User: The target is ferrous iron transporter FeoA-like domain-containing protein: MFGRRSRWRRGWGGGRRAARAGGARTVADLAPAEKAAVLGLAPAAPRDLNKLMALGVLPGAPLTLLQRSPSLVVQVGETVLALDEKIARTILVGPSLEG

The starting binder is a nanobody, numbered sequentially along its chain: QVQLQESGGGLVQAGGSLRLSCAASGSTSSIFAFGWYRQAPGKEREFVAGIIVGDITFYADSVKGRFTISRDNAKNTVYLQMNSLKPEDTAVYYCAVKQGFGGLIALREADAYDYWGQGTQVTVSS

Predicted complex (target, then binder):
């Protein structure tokens, strides 16, 4: 039983107090240097999904967030990907992996 | 438009070192990434090293630990320090730039890069 079970709220001023709706995080939620396994891909443009899968972004693949700003950059195997936030939110990830 | 000029190539004995430079000019304020690529005679162009805004670096396995990419933002120049050179490193070395960012970009793929230099020859003798 792993990962934080925080509730998502869309309102302002509230802190996180419960598990997210749906129970999963995305690449957009990772901290710099954080590693996590890919759980799957959420619905998105077919071109983006196909490219992600062809580049090795598949269930079980370990993924590291290298940079959040000015753009999200991740490493998956030997692949280094720059992603806008919309695409990063389509990549579902599990709990943080140890180093 | 971005123009790139590589320099620092030459002939060096195995085990030696060279430092390549790539000066960018033109519309440089939106440069997102620099890459170094190389092409040996009869072979395909291959990725060597990259650096992005925020100074994250990444390398081909064949050069990791021997080559270091760095940049000087004030001069819009990227460097490739090449140590422990081997005859297999003999190639024309090209600098490349990705300008701007949007969508999904695989930064080790040559087709991600918008502008390329003319190349500088590196020859490593046995």

Reply: All structures and binding effects discussed here are computed predictions, not measurements.

User: R108A in the binder: keep or toss, binding-wise?

Reply: Toss; predicted binding worsens. Arg108, in the binder's CDR3 loop, hydrogen-bonds to the backbone of target Glu78 and lies against both that residue and Val80. Alanine has neither the reach nor the polar tip to do this, and makes no lasting contact.

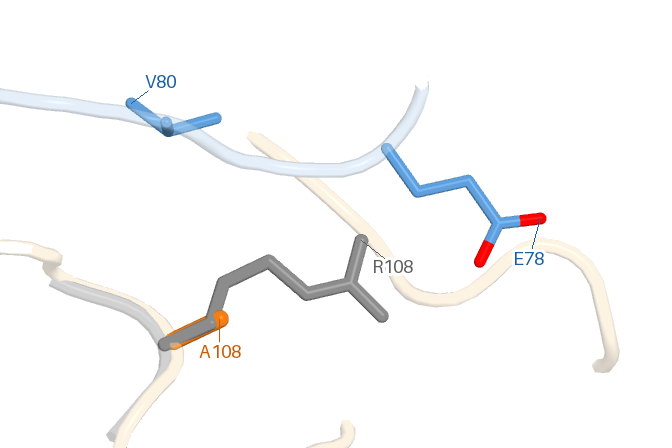
R108A beside target Glu78 and Val80, with the old side chain in gray, the new one in orange and target residues in blue. Here and below, any dashes link polar atoms that lie close in one sampled model; the text counts only contacts that most of the models share.

User: Does L104G together with I105L weaken binding?

Reply: Yes, it is predicted to, severely. In CDR3, Leu104 nestles among target Lys51, Leu52, Leu81 and Leu83, while Ile105 forms a main-chain hydrogen bond with the target's strand at Ala82. The variant cannot be placed reliably on the target, so its contacts are unknown. Removing leucine from a largely hydrophobic patch is a plausible cause, but the two substitutions cannot be separated.

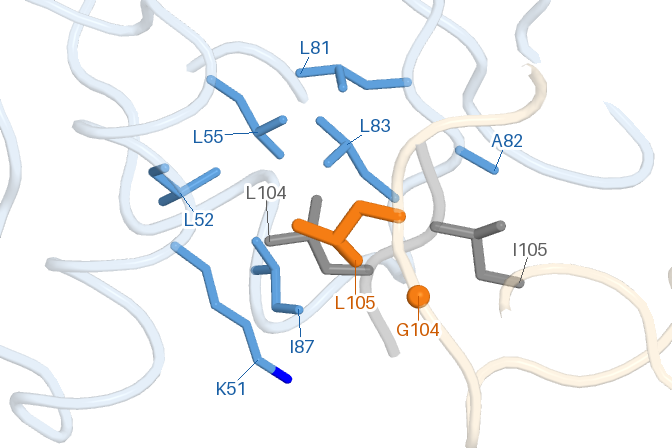
L104G and I105L with target Lys51, Leu52, Leu55, Leu81, Ala82, Leu83 and Ile87.

User: Is it true, as my colleague thinks, that the D111E variant binds more poorly than the baseline?

Reply: No, predicted binding is comparable. Neither aspartate nor glutamate at this CDR3 position touches the target consistently, and the charge is unchanged. The starting design remains the baseline.

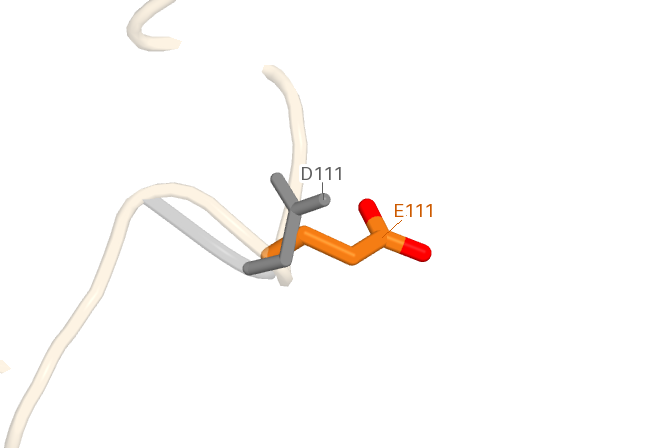
D111E, with no target residue near enough to draw.

User: Were the binder to carry A106T, how would it fare?

Reply: Likely far worse than the baseline. Ala106 in CDR3 rests against Leu55 on a target helix. Threonine keeps that contact and also reaches target Leu81, so lost contacts do not explain the drop. Its branched, partly polar side chain may fit poorly between these leucines.

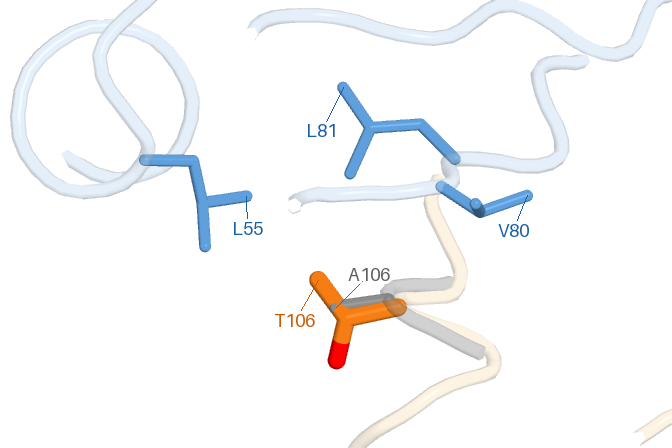
A106T with target Leu55, Val80 and Leu81.

User: F58L: keep or toss?

Reply: Toss; modelled binding worsens. Phe58 in CDR2 leans on target Val80, and leucine does too, but binder Arg108 no longer lies against target Glu78. The broad ring may cover Val80 better and help position that arginine.

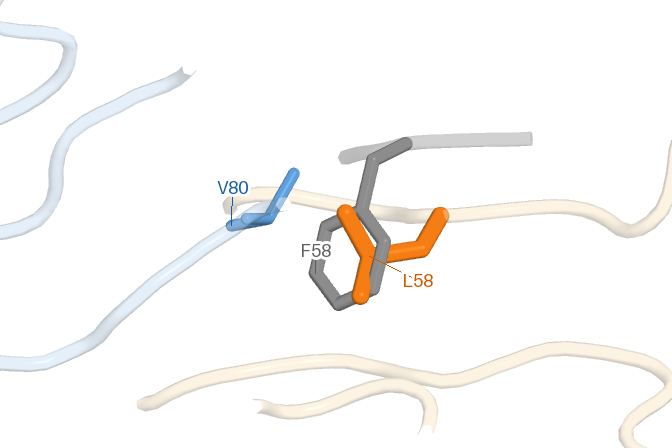
F58L with target Val80.

User: Does G103M weaken binding?

Reply: Yes, in the prediction it does. Gly103 in CDR3 hydrogen-bonds through its backbone to target Asp84. Methionine retains part of that bonding and adds side-chain contact with target Asp84 and Ile87. However, binder Phe101 trades target Ala82 and Leu83 for Pro70, and binder Val53 loses its backbone hydrogen bond to target Gln67. Accommodating the long side chain seems to cost more than it returns.

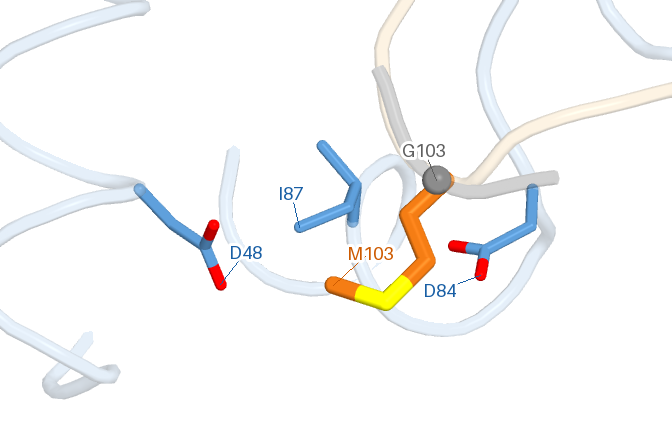
G103M with target Asp48, Asp84 and Ile87.

User: My colleague thinks G103V binds more poorly than the baseline. Is that true?

Reply: No, computed binding is comparable. Like methionine, valine keeps the main-chain pairing with target Asp84 and touches Asp84 and Ile87. Binder Phe101 gains target Pro70 while leaving Ala82, Leu83 and Asp84, but the bond from binder Val53 to target Gln67 survives. Gains and losses may roughly cancel, and the baseline keeps Gly103.

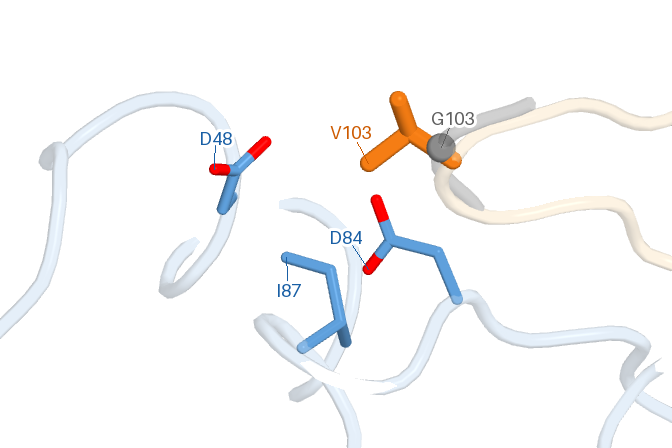
G103V with target Asp48, Asp84 and Ile87.

User: Were the binder to carry I52R and L107Y, how would it fare?

Reply: Likely far worse than the baseline. Ile52 in CDR2 touches target Val73, while Leu107 in CDR3 sits against target Val80 and pairs with its backbone. No dependable bound arrangement emerges for the variant. A charge or a bulkier ring could each disturb this nonpolar strand surface, and this pair alone cannot show which matters.

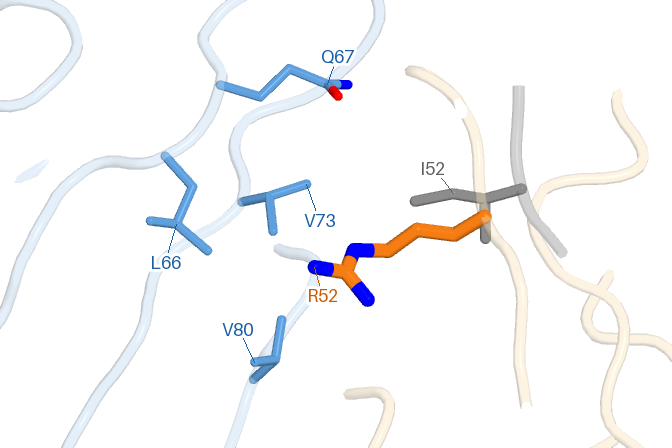
I52R with target Leu66, Gln67, Val73 and Val80.

User: L107I with E109R: keep or toss?

Reply: Toss; predicted binding worsens greatly. Binder Ile107 preserves leucine's contacts with target Val80 and adds Ala82, while binder residue 109 only grazes target Leu55 with either charge. Elsewhere, binder Leu104 gains target Leu55, but Arg108 lets go of target Glu78, and Ile56 of target Leu66. Altered branching or a new positive charge beside Arg108 might shift the loop, though neither is isolated here.

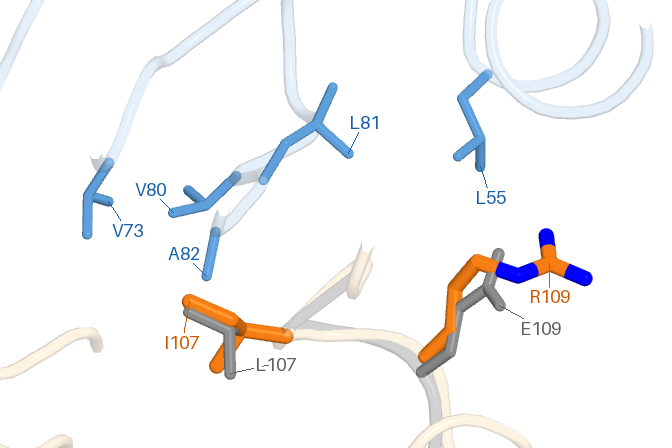
L107I and E109R with target Leu55, Val73, Val80, Leu81 and Ala82.

User: Does G102S weaken binding?

Reply: No, it is predicted to strengthen it. Both glycine and serine at this CDR3 position merely brush target Asp84, but binder Ile105 now settles against target Ala82. The benefit may be indirect: serine allows fewer backbone shapes than glycine and could steady the loop along the target's strand. G102S joins the baseline.

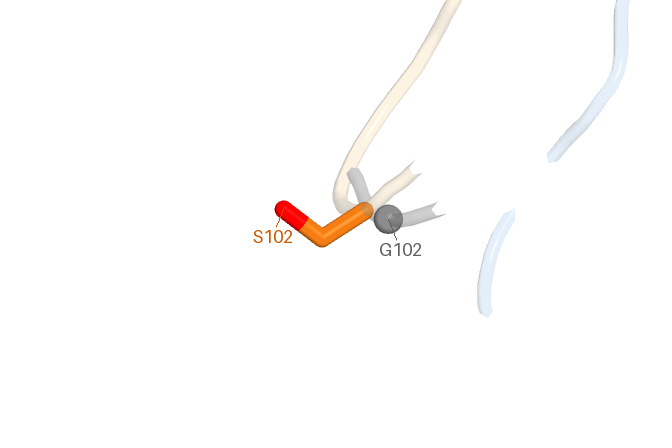
G102S, with no target residue near enough to draw.

User: Is my colleague correct that adding F101L gives poorer binding than this new baseline?

Reply: Yes, the prediction agrees with your colleague. In the baseline, Phe101 of CDR3 covers target Ala82 and Leu83. Leucine reaches only Ala82, and binder Ile105 loses its new packing there. The larger, flat ring appears to span this stretch of strand better.

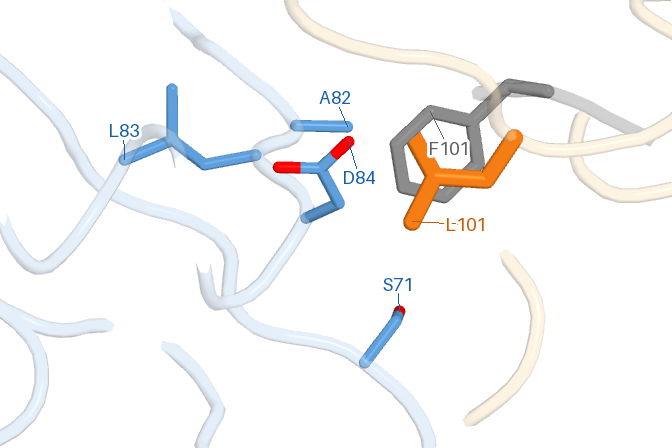
F101L with target Ser71, Ala82, Leu83 and Asp84.

User: Were the binder to carry F58M, how would it compare?

Reply: Likely worse than the baseline. Methionine still meets target Val80, yet binder Arg108 again stops resting against target Glu78. Since leucine gives the same result, hydrophobicity alone seems insufficient at binder position 58, and the ring's size or shape probably matters.

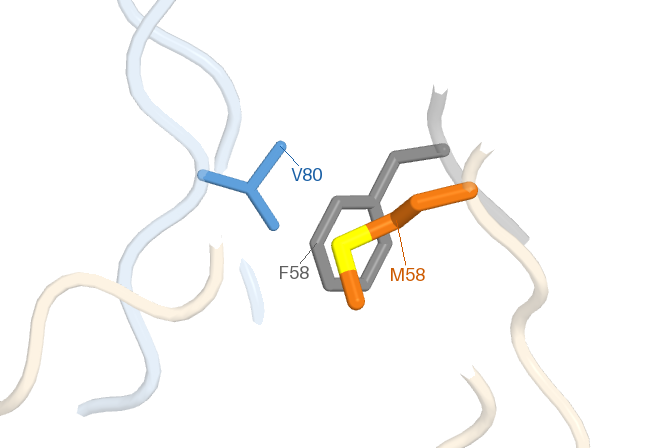
F58M with target Val80.

User: V53N with L104I: keep or toss?

Reply: Keep; predicted binding improves. In CDR2, Val53 bonds to target Gln67 through its backbone, whereas Asn53 uses its side-chain amide and still touches target Pro70. Binder Ile52 now also contacts Gln67, and binder Gly54 gains a backbone hydrogen bond to it.

In CDR3, Ile104 retains target Lys51, Leu52 and Leu83, exchanges Leu55 and Leu81 for Asp48 and Ile87, and makes a backbone hydrogen bond to Lys51. Either site could supply the gain, and both substitutions enter the baseline.

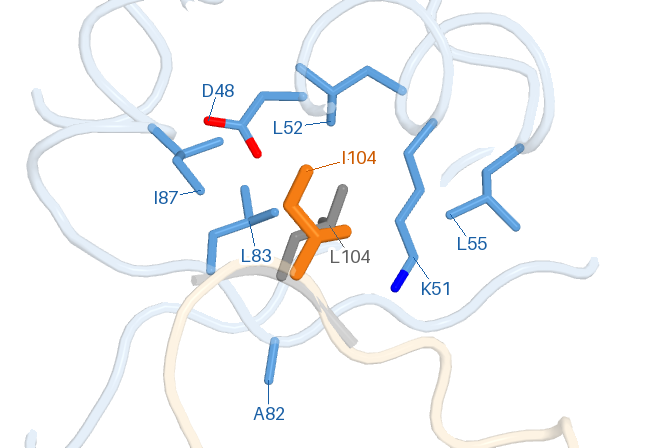
L104I with target Asp48, Lys51, Leu52, Leu55, Ala82, Leu83 and Ile87.

User: Does F32L weaken binding?

Reply: No, modelled binding strengthens. Phe32 in CDR1 lies against target Ser71 and Ala82. Leucine keeps only Ala82, and binder Asn53 gains a hydrogen bond to Ser71. The smaller side chain may make room for a polar partner better suited to that serine. F32L is carried forward.

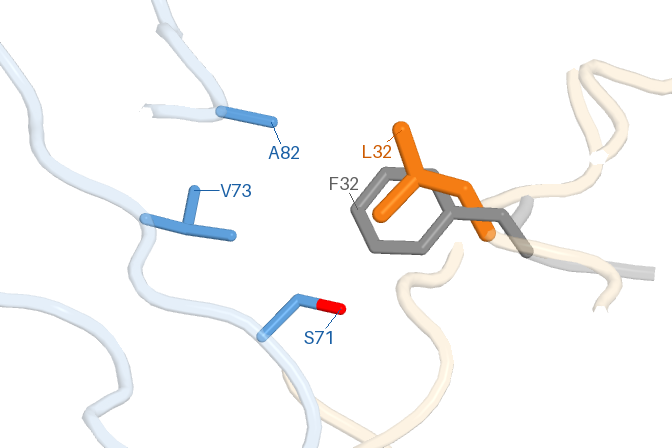
F32L with target Ser71, Val73 and Ala82.

User: My colleague expects the variant with G54P and A112D to bind more poorly than the baseline. Is that so?

Reply: Yes, that is the predicted result. Proline in CDR2 touches target Pro70 but lacks a backbone NH, and Gly54's hydrogen bond to target Gln67 disappears. Binder Asn53 switches from a side-chain to a backbone bond with Gln67, Ile52 leaves that same target residue, and Leu32 leaves target Ala82.

In CDR3, Asp112 forms a salt bridge with target Lys51, where alanine has no regular contact. The disturbance around Gln67 may outweigh that gain, although the substitutions are not assessed separately.

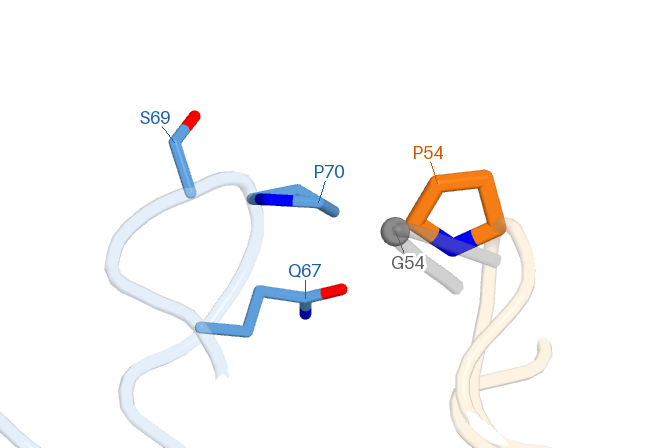
G54P with target Gln67, Ser69 and Pro70.

User: Were the binder to carry N53G, how would it fare?

Reply: Likely far worse than the baseline. Binder Asn53 hydrogen-bonds to target Gln67 and Ser71 and rests on Pro70, while glycine hardly reaches Gln67. Binder Ile52 and Gly54 also lose their hold on Gln67, and Leu32 loses target Ala82. The side chain at position 53 thus appears to organize its neighbors as well as making contacts itself.

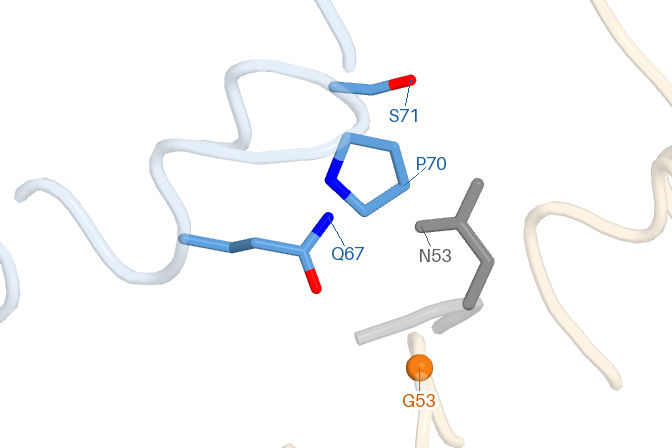
N53G with target Gln67, Pro70 and Ser71.

User: I52R on its own: keep or toss?

Reply: Toss; expected binding worsens sharply. Binder Ile52 fits against target Gln67 and Val73, and with arginine no trustworthy complex is predicted. A long, charged side chain probably cannot be accommodated against the valine. This substitution is damaging by itself, so it could account for the earlier result with L107Y, though that does not show tyrosine to be harmless.

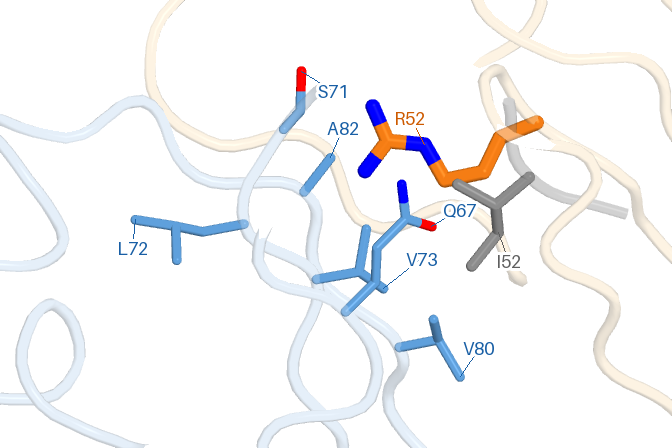
I52R with target Gln67, Ser71, Leu72, Val73, Val80 and Ala82.

User: Which design is best overall, and what does this target want from a binder?

Reply: The best design carries F32L, V53N, G102S and L104I. It is predicted to bind far better than the start, with a confidently modelled interface.

Its sequence is: QVQLQESGGGLVQAGGSLRLSCAASGSTSSILAFGWYRQAPGKEREFVAGIINGDITFYADSVKGRFTISRDNAKNTVYLQMNSLKPEDTAVYYCAVKQGFSGIIALREADAYDYWGQGTQVTVSS

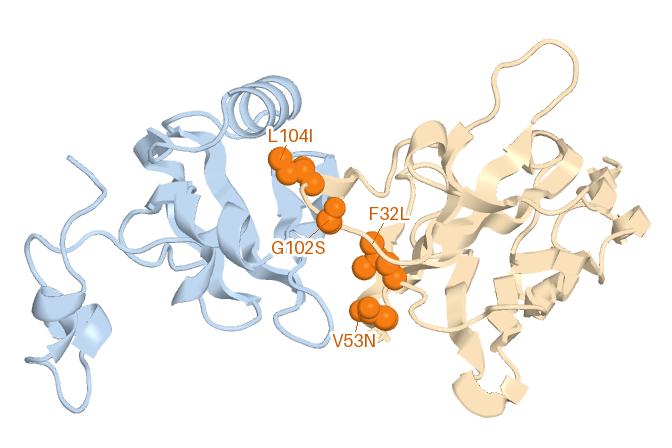
The final complex, with the target in pale blue, the binder in pale orange and side chains that differ from the start as orange spheres.

The predictions favor a CDR3 that runs along the target's backbone, with binder Gly103, Ile105 and Leu107 hydrogen-bonding to target Asp84, Ala82 and Val80, respectively. Around that pairing, they favor a branched hydrophobic residue at binder position 104, facing target Leu52 and Leu83, and a small alanine at 106 against target Leu55. Phenylalanine is preferred at binder positions 58 and 101, arginine at 108, where it forms a salt bridge with target Glu78 in the final design, and serine over glycine at 102.

In CDR2, they favor nonpolar Ile52 against target Val73, a polar Asn53 linking target Gln67 and Ser71, and Gly54 with its backbone free to bond to Gln67. Binder Ile56 adds contact with target Leu66 and Gln67. In CDR1, leucine does better than phenylalanine at 32.

They disfavor arginine at binder position 52, glycine at 53, threonine at 106, methionine at 103, alanine at 108, and the aliphatic replacements tried at 58 and 101. The pairs L104G with I105L, L107I with E109R, and G54P with A112D are also best avoided. An added contact, even a salt bridge, is no assurance of better predicted binding when existing hydrogen bonds and packing give way.